A binder to this site has to settle onto exposed beta strands where greasy side chains lie among charged ones. It must cover leucine, valine, isoleucine and phenylalanine while accommodating the lysines, glutamates and backbone groups around them, all of which are costly to strip of water. The target is the archaeal 30S ribosomal protein S24e, and the binder is an antibody Fv.

Target sequence: MNIKILEEVESKLLGIKRLVLEVDHANSATPKREDIKNHIVKKYSVESNLVAVRNIFTNFGMNTSKVIVNIYNNEKDLKFLEPPKGKKVEAKKAA

Starting design: VH: QVQLQHSGGGLEQPGGSLRISCAASGFSVGTAYMSWVRQAPGKGLQWVSTIYGSDGSTHYADSVRGRFTVSRDTSKNMVYLQMNSLRVEDTALYYCVKLELFSTFWGQGTLVTVSS VL: DIQMTQSPATLSVSPGETVTLSCRASQSVYMFLAWYRHKAGQAPMILVSGASNRASGAPARFSGSGYGTEFTLTITSLQSEDFAVYYCLQMFNLPYTFGQGTKVEVK

Modelled complex:
Amino acid sequence: MNIKILEEVESKLLGIKRLVLEVDHANSATPKREDIKNHIVKKYSVESNLVAVRNIFTNFGMNTSKVIVNIYNNEKDLKFLEPPKGKKVEAKKAA
Amino acid sequence: QVQLQHSGGGLEQPGGSLRISCAASGFSVGTAYMSWVRQAPGKGLQWVSTIYGSDGSTHYADSVRGRFTVSRDTSKNMVYLQMNSLRVEDTALYYCVKLELFSTFWGQGTLVTVSS
Amino acid sequence: DIQMTQSPATLSVSPGETVTLSCRASQSVYMFLAWYRHKAGQAPMILVSGASNRASGAPARFSGSGYGTEFTLTITSLQSEDFAVYYCLQMFNLPYTFGQGTKVEVK
Repeated sequence: MNIKILEEVESKLLGIKRLVLEVDHANSATPKREDIKNHIVKKYSVESNLVAVRNIFTNFGMNTSKVIVNIYNNEKDLKFLEPPKGKKVEAKKAA
Repeated sequence: QVQLQHSGGGLEQPGGSLRISCAASGFSVGTAYMSWVRQAPGKGLQWVSTIYGSDGSTHYADSVRGRFTVSRDTSKNMVYLQMNSLRVEDTALYYCVKLELFSTFWGQGTLVTVSS
Repeated sequence: DIQMTQSPATLSVSPGETVTLSCRASQSVYMFLAWYRHKAGQAPMILVSGASNRASGAPARFSGSGYGTEFTLTITSLQSEDFAVYYCLQMFNLPYTFGQGTKVEVK
């Protein structure tokens, strides 16, 4: 799986960094959100709970997908702007 | 601030060759999706080619494939379009564009005229 | 290739009117759609990106909507600089393709 960053744009108004990725997954299935998230966490040196994989758009016939990712300044804003999927798994520690 | 500065246009005969150039400032062509878009007289906009600066991968419209070559020099922050086997229908205003989904910057264009 | 079809081809209107331009894709481009205004003698100006996001520097009278194959650009209270040619561009799949353009002209 190869990931290219096609675009990186900051929205200071929303407090987010938005990425457009191109993922070449050859003959593999559509990329898993966790694998994409882990790549972004490593590349940008950010906490994984600040990274949201918004959309995966498959380019049929080319084995590529376009992916929209948001990186938030804080988890509160992420939770407010990103609807939860699946079950909630943790209580946050008091800071 | 992003700027795209064109050079190298002009008049050429059918079958001739010409290279046009685009100097970028305010960003690196080595991380951008740089494109050429043209407009023939009285016609609409047409995408011509794209180069992704980081890996140098290139893509072309069918009408120019095999005749045109897009390239870049990341040390000089330049993008080039080498146009060979020119045809009259290649006459157009050629734009260098940082063509991205959420962020786009256009150069002023350079005119290429192909006539006998 | 993804064909982009714009309608109408020409629109004759008066200043101050509200107009809606259409763009249709031959297959889904999701939200990977941009709108441009092109006045003669100038570089194209981006108005809308990502189908519905008004571009920085674009006047507030421009708005885009749509997803998949059907897209619209709305211009409220048309101004004199808005008499121009408008293009949609899909950026989902290579080759990137423009629509043929809609010319907006004074009645």

The structures and binding outcomes here are all computed by a model, and none is measured. Residues are numbered sequentially along each chain, not by an antibody convention.

At the start, the heavy chain lies along target residues Lys4 to Glu7. Heavy-chain Asp55 forms a salt bridge with Lys4, and the CDR-H3 backbone hydrogen-bonds to Glu7. The light chain gathers around target Phe57, Asn59 and Lys66.

Light-chain Phe92His yields a binder predicted to grip the target far less firmly than the starting design. Phe92 packs against target Phe57, Asn59 and Lys66 and makes a backbone hydrogen bond to Lys66. With histidine, the model finds no reliable pose. A smaller, more polar ring is probably a poor partner for Phe57 and the aliphatic stem of the lysine.

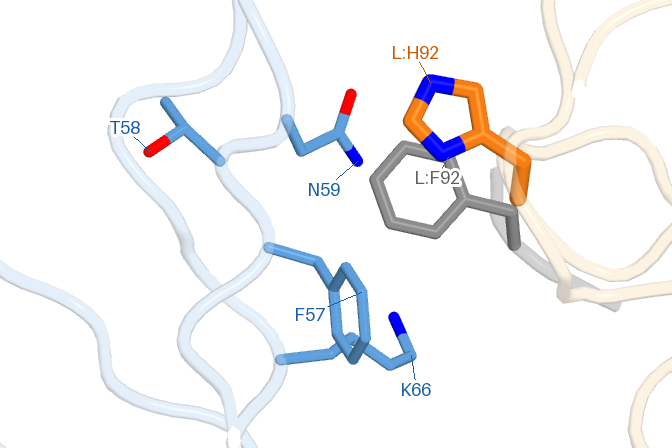
Light-chain Phe92His overlaid on the earlier pose near target Phe57, Asn59 and Lys66, with the old side chain gray, the new one orange and target residues blue. These views use one predicted model apiece and draw its polar contacts as dashes; the description keeps to bonds found in a majority of the models.

Per the model, heavy-chain Ser103Thr probably leaves affinity about where it is. Both residues hydrogen-bond to target Glu7 through the backbone, so the added methyl group seems to matter little. The starting sequence remains the working design.

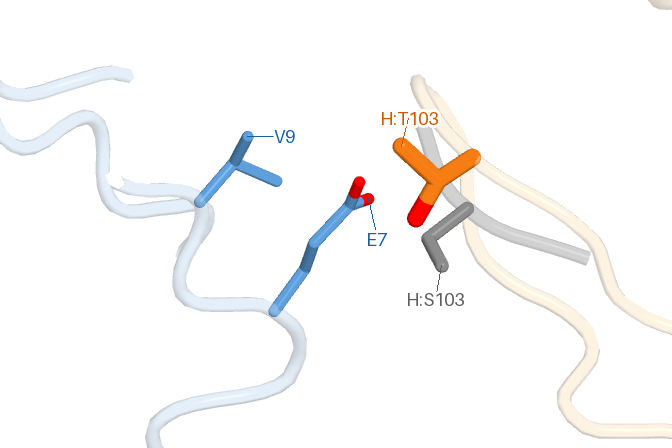
Heavy-chain Ser103Thr beside target Glu7 and Val9.

With heavy-chain Tyr33Leu, predicted affinity rises sharply, and this variant becomes the working design. The tyrosine packs on target Leu6, whereas the leucine only grazes it. The new contacts appear nearby: heavy-chain Tyr52 now packs against and hydrogen-bonds to target Glu22, and heavy-chain Asp55 packs on Lys4. Removing the bulky ring plausibly lets CDR-H2 seat better.

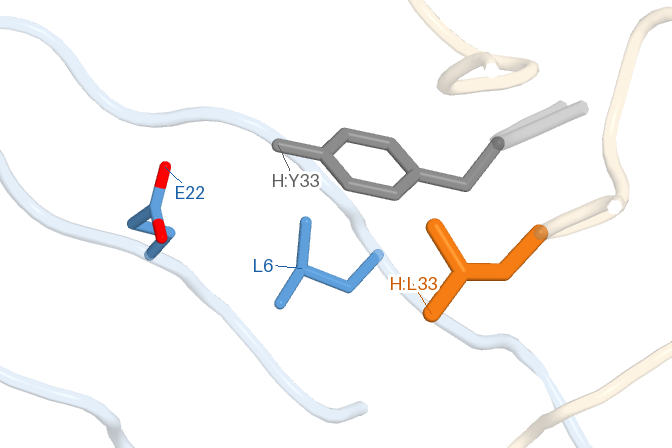
Heavy-chain Tyr33Leu with target Leu6 and Glu22.

Adding light-chain Met31Ile/Asn93Ser should make binding tighter, and both mutations are carried forward. Ile31 keeps the methionine's contact with target Phe57 but gives up Ile68, while Ser93 hydrogen-bonds to target Asn59 just as the asparagine does. These contacts do not account for the gain, and this variant alone cannot assign it to either mutation.

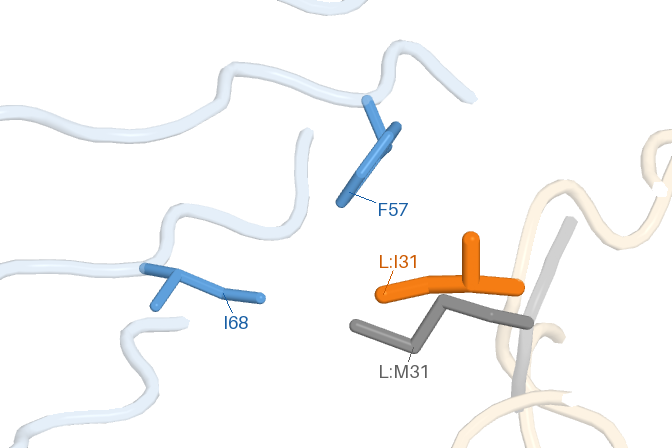
Light-chain Met31Ile with target Phe57 and Ile68.

Against the working design, heavy-chain Tyr52Phe lowers predicted affinity. The ring still packs on target Lys4 and Leu6, but the packing and hydrogen bond with Glu22 disappear, as does the packing of heavy-chain Asp55 on Lys4. Since only a hydroxyl is removed, its bond to the glutamate likely helps hold this loop in place.

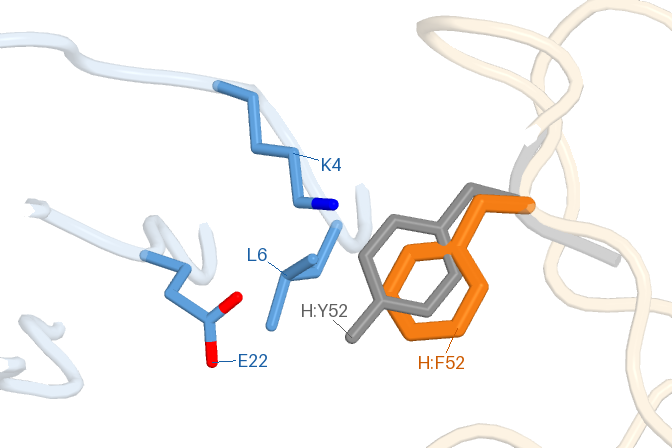
Heavy-chain Tyr52Phe among target Lys4, Leu6 and Glu22.

Heavy-chain Tyr52Arg/Ser103Tyr gives a binder expected to hold the target far less firmly, with no dependable pose. Arginine could in principle pair with target Glu22, but it replaces a well-packed ring and brings positive charge near Lys4. Tyrosine adds considerable bulk where Ser103 only brushes target Glu7 and Val9. Either could be responsible.

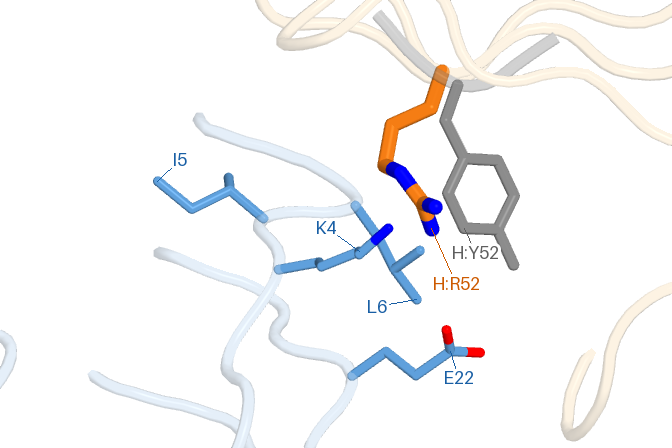
Heavy-chain Tyr52Arg with target Lys4, Ile5, Leu6 and Glu22.

According to the model, heavy-chain Glu100Leu with light-chain Tyr96Glu probably cuts affinity severely. Glu100 packs against target Glu7 despite their like charges, and Tyr96 hardly reaches target Lys66. On paper the mutations relieve a repulsion and offer the lysine a partner, yet the variant cannot be placed with confidence. One or both original residues may support the shape of the binding loops.

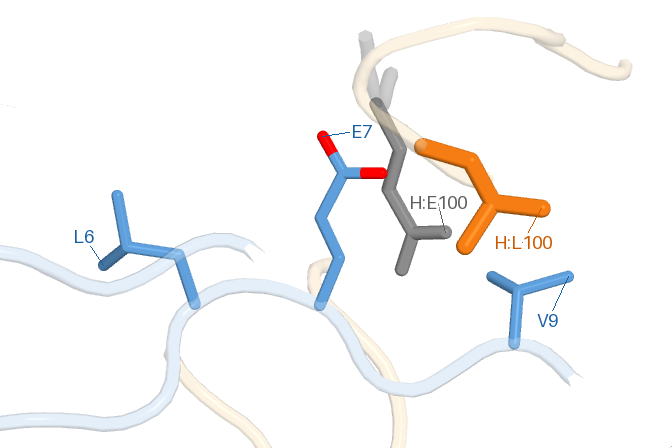
Heavy-chain Glu100Leu overlaid on the earlier pose, near target Leu6, Glu7 and Val9.

With light-chain Ile31Met, computed affinity falls. This reversion keeps Ser93, so it isolates position 31 and shows that isoleucine is preferred there. Methionine touches target Phe57 and regains Ile68, so wider contact is not enough. The stiffer, beta-branched isoleucine may lose less conformational freedom on binding.

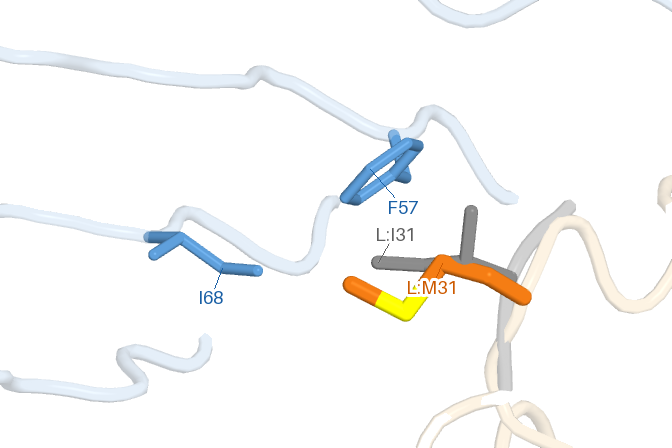
Light-chain Ile31Met beside target Phe57 and Ile68.

Introducing light-chain Ile31Leu/Phe92Glu should make binding much weaker. Both original residues pack on target Phe57, and the variant has no trustworthy pose. A carboxylate in place of the ring at 92 is a plausible cause, given the histidine result, but the leucine's share cannot be separated.

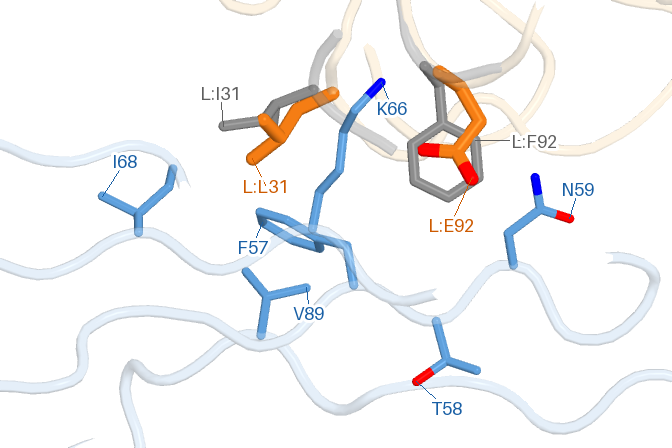
Light-chain Ile31Leu/Phe92Glu overlaid on the earlier pose, with target residues including Phe57, Asn59, Lys66 and Ile68.

Relative to the working design, light-chain Phe32Val reduces modelled affinity. Valine still touches target Phe57 and Lys66, as the phenylalanine does, but the backbone hydrogen bond from light-chain Phe92 to Lys66 is lost. The larger ring probably fills this space better and helps keep the lysine in position.

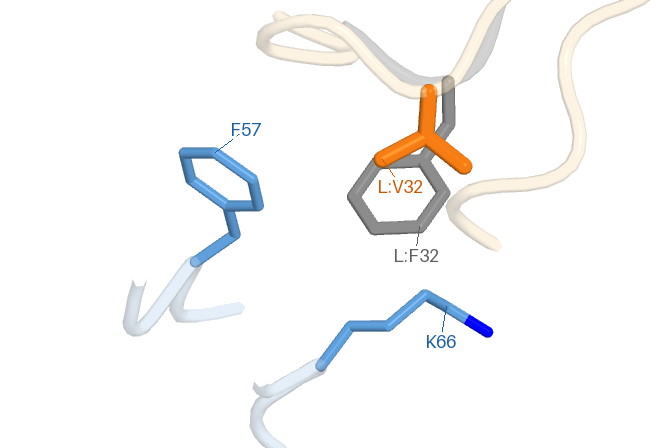
Light-chain Phe32Val with target Phe57 and Lys66.

Light-chain Phe92Leu produces a binder predicted to grip less firmly. Leucine retains the packing on target Asn59 and the backbone bond to Lys66, but no longer packs on Phe57 or Lys66, and light-chain Ser93 loses its hydrogen bond to Asn59. Hydrophobicity alone seems insufficient here without the reach and flat face of the phenyl ring.

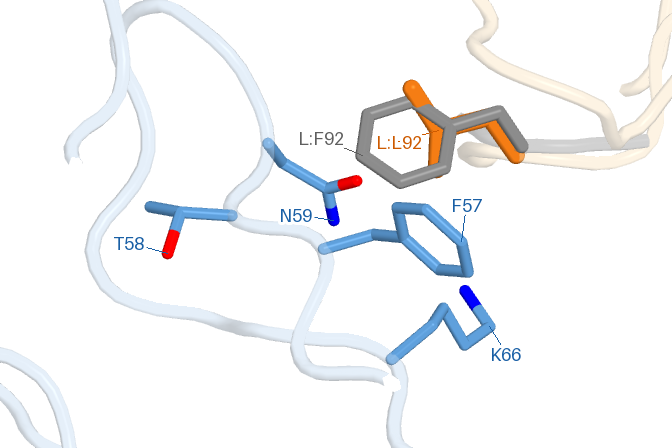
Light-chain Phe92Leu among target Phe57, Thr58, Asn59 and Lys66.

In the model, light-chain Phe32Glu probably lowers affinity a great deal. The glutamate forms a salt bridge with target Lys66, but the ring's packing on Phe57 and Lys66 is gone. The ion pair apparently cannot repay the lost nonpolar contact and the cost of desolvating a charge.

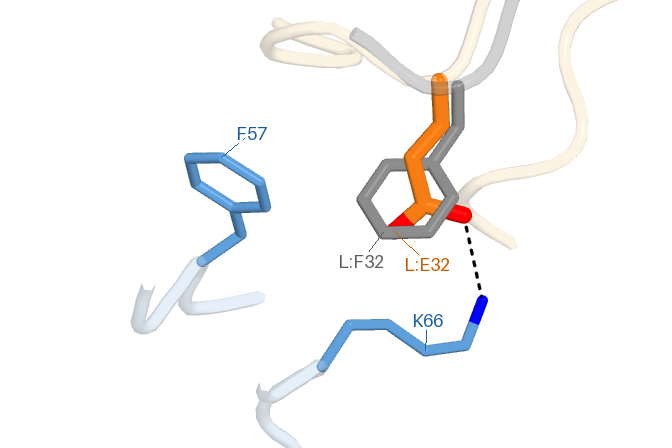
Light-chain Phe32Glu with target Phe57 and Lys66.

With heavy-chain Glu100Asp, predicted affinity drops. Either acid packs on target Glu7 and puts a negative charge close to it, so the contacts do not explain the difference. The shorter aspartate may have less freedom to turn its carboxylate away.

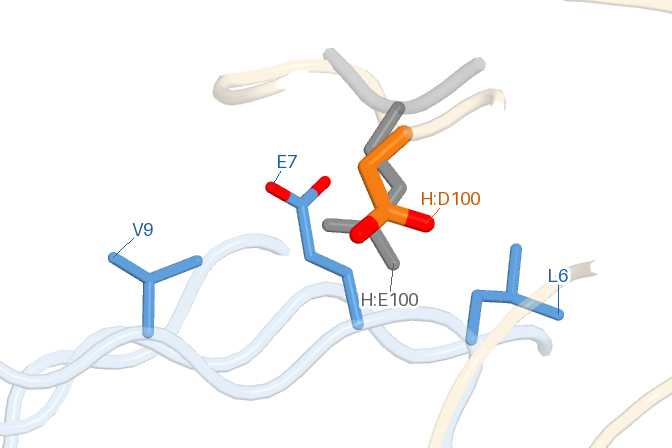
Heavy-chain Glu100Asp near target Leu6, Glu7 and Val9.

Adding light-chain Met91Glu should tighten binding, and the mutation joins the working design. Before and after, the residue's only contact is a backbone hydrogen bond to target Lys66, which leaves the gain unexplained. Longer-range attraction to the lysine is possible, but no salt bridge appears.

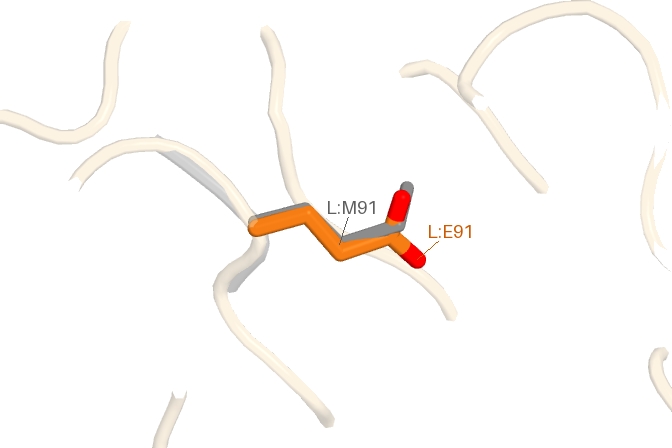
Light-chain Met91Glu, with no target residue close enough to be drawn.

Compared with this updated working design, light-chain Tyr30Asp greatly lowers predicted affinity. Tyr30 packs on target Phe57 and Thr58 and hydrogen-bonds to the Thr58 backbone, whereas the aspartate variant has no convincing pose. A short, charged side chain presumably can neither cover that surface nor reach the backbone.

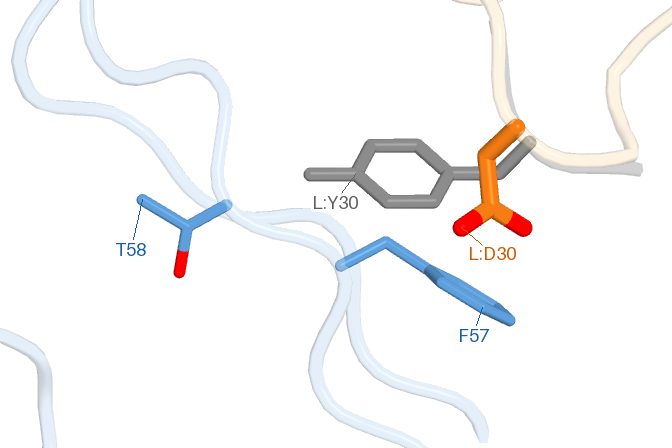
Light-chain Tyr30Asp overlaid on the earlier pose, beside target Phe57 and Thr58.

Light-chain Phe92Leu, now alongside Glu91, again yields a binder expected to hold the target less firmly. The backbone bond to target Lys66 and the Asn59 packing survive, while the packing on Phe57 and Lys66 and the bond from light-chain Ser93 to Asn59 are lost. The preference for phenylalanine thus holds with either neighbor at 91.

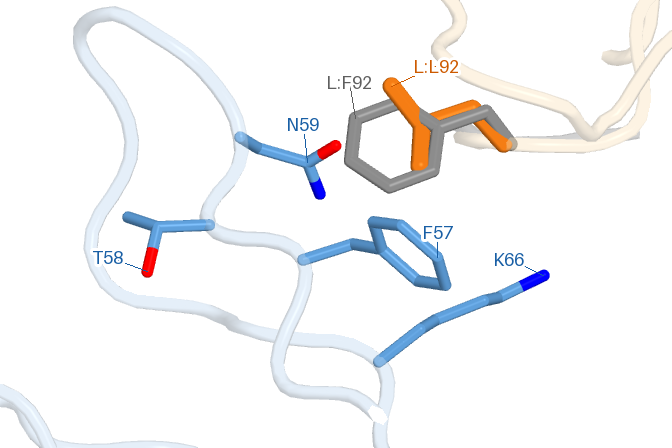
Light-chain Phe92Leu with target Phe57, Thr58, Asn59 and Lys66.

Per the model, light-chain Phe32Trp probably reduces affinity drastically. Where phenylalanine packs on target Phe57 and Lys66, tryptophan leaves the complex without a credible pose. The indole is likely too large. Taken with valine and glutamate, this suggests a nonpolar space closely matched to a phenyl ring.

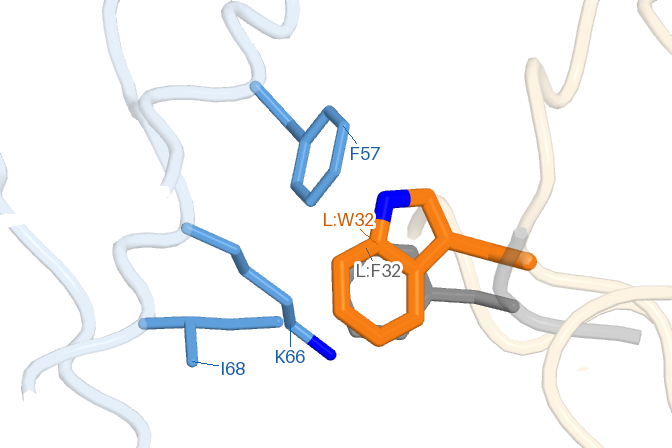
Light-chain Phe32Trp overlaid on the earlier pose, near target Phe57, Lys66 and Ile68.

The best design of the run carries heavy-chain Tyr33Leu and light-chain Met31Ile/Met91Glu/Asn93Ser. It is predicted to bind far more tightly than the start, and its interface is modelled with confidence.

Final design: VH: QVQLQHSGGGLEQPGGSLRISCAASGFSVGTALMSWVRQAPGKGLQWVSTIYGSDGSTHYADSVRGRFTVSRDTSKNMVYLQMNSLRVEDTALYYCVKLELFSTFWGQGTLVTVSS VL: DIQMTQSPATLSVSPGETVTLSCRASQSVYIFLAWYRHKAGQAPMILVSGASNRASGAPARFSGSGYGTEFTLTITSLQSEDFAVYYCLQEFSLPYTFGQGTKVEVK

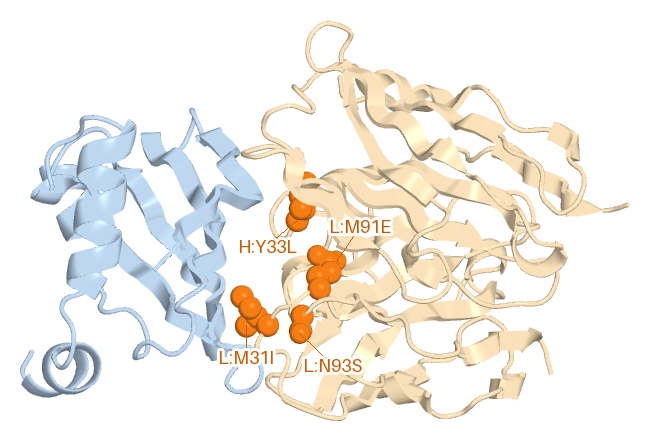
The whole final complex, with the target pale blue, the binder pale orange and the side chains that differ from the start as orange spheres.

The predictions favor a close-fitting aromatic cluster around target Phe57 and Lys66: tyrosine at light-chain 30 and phenylalanine at 32 and 92. Beside these, isoleucine is preferred to methionine at light-chain 31 and glutamate to methionine at 91, while serine at 93 keeps a hydrogen bond to target Asn59.

On the heavy chain, they favor tyrosine at 52, with its hydroxyl available to target Glu22, and leucine over tyrosine at 33. Glutamate does better than aspartate at 100, and 103 accepts serine or threonine. Heavy-chain Asp55 pairs with target Lys4, and heavy-chain Leu101 and Phe102 cover target Val20 and Ile68 while their backbone bonds to Glu7, although none of those binder residues is varied here.

What the predictions discourage is trading the light-chain rings at 30, 32 and 92 for polar or charged side chains, even when a salt bridge results, along with shrinking 32 or 92 or enlarging 32. On this surface, a nonpolar side chain of the fitting size and shape appears to be worth more than an added contact or an obvious charge pair.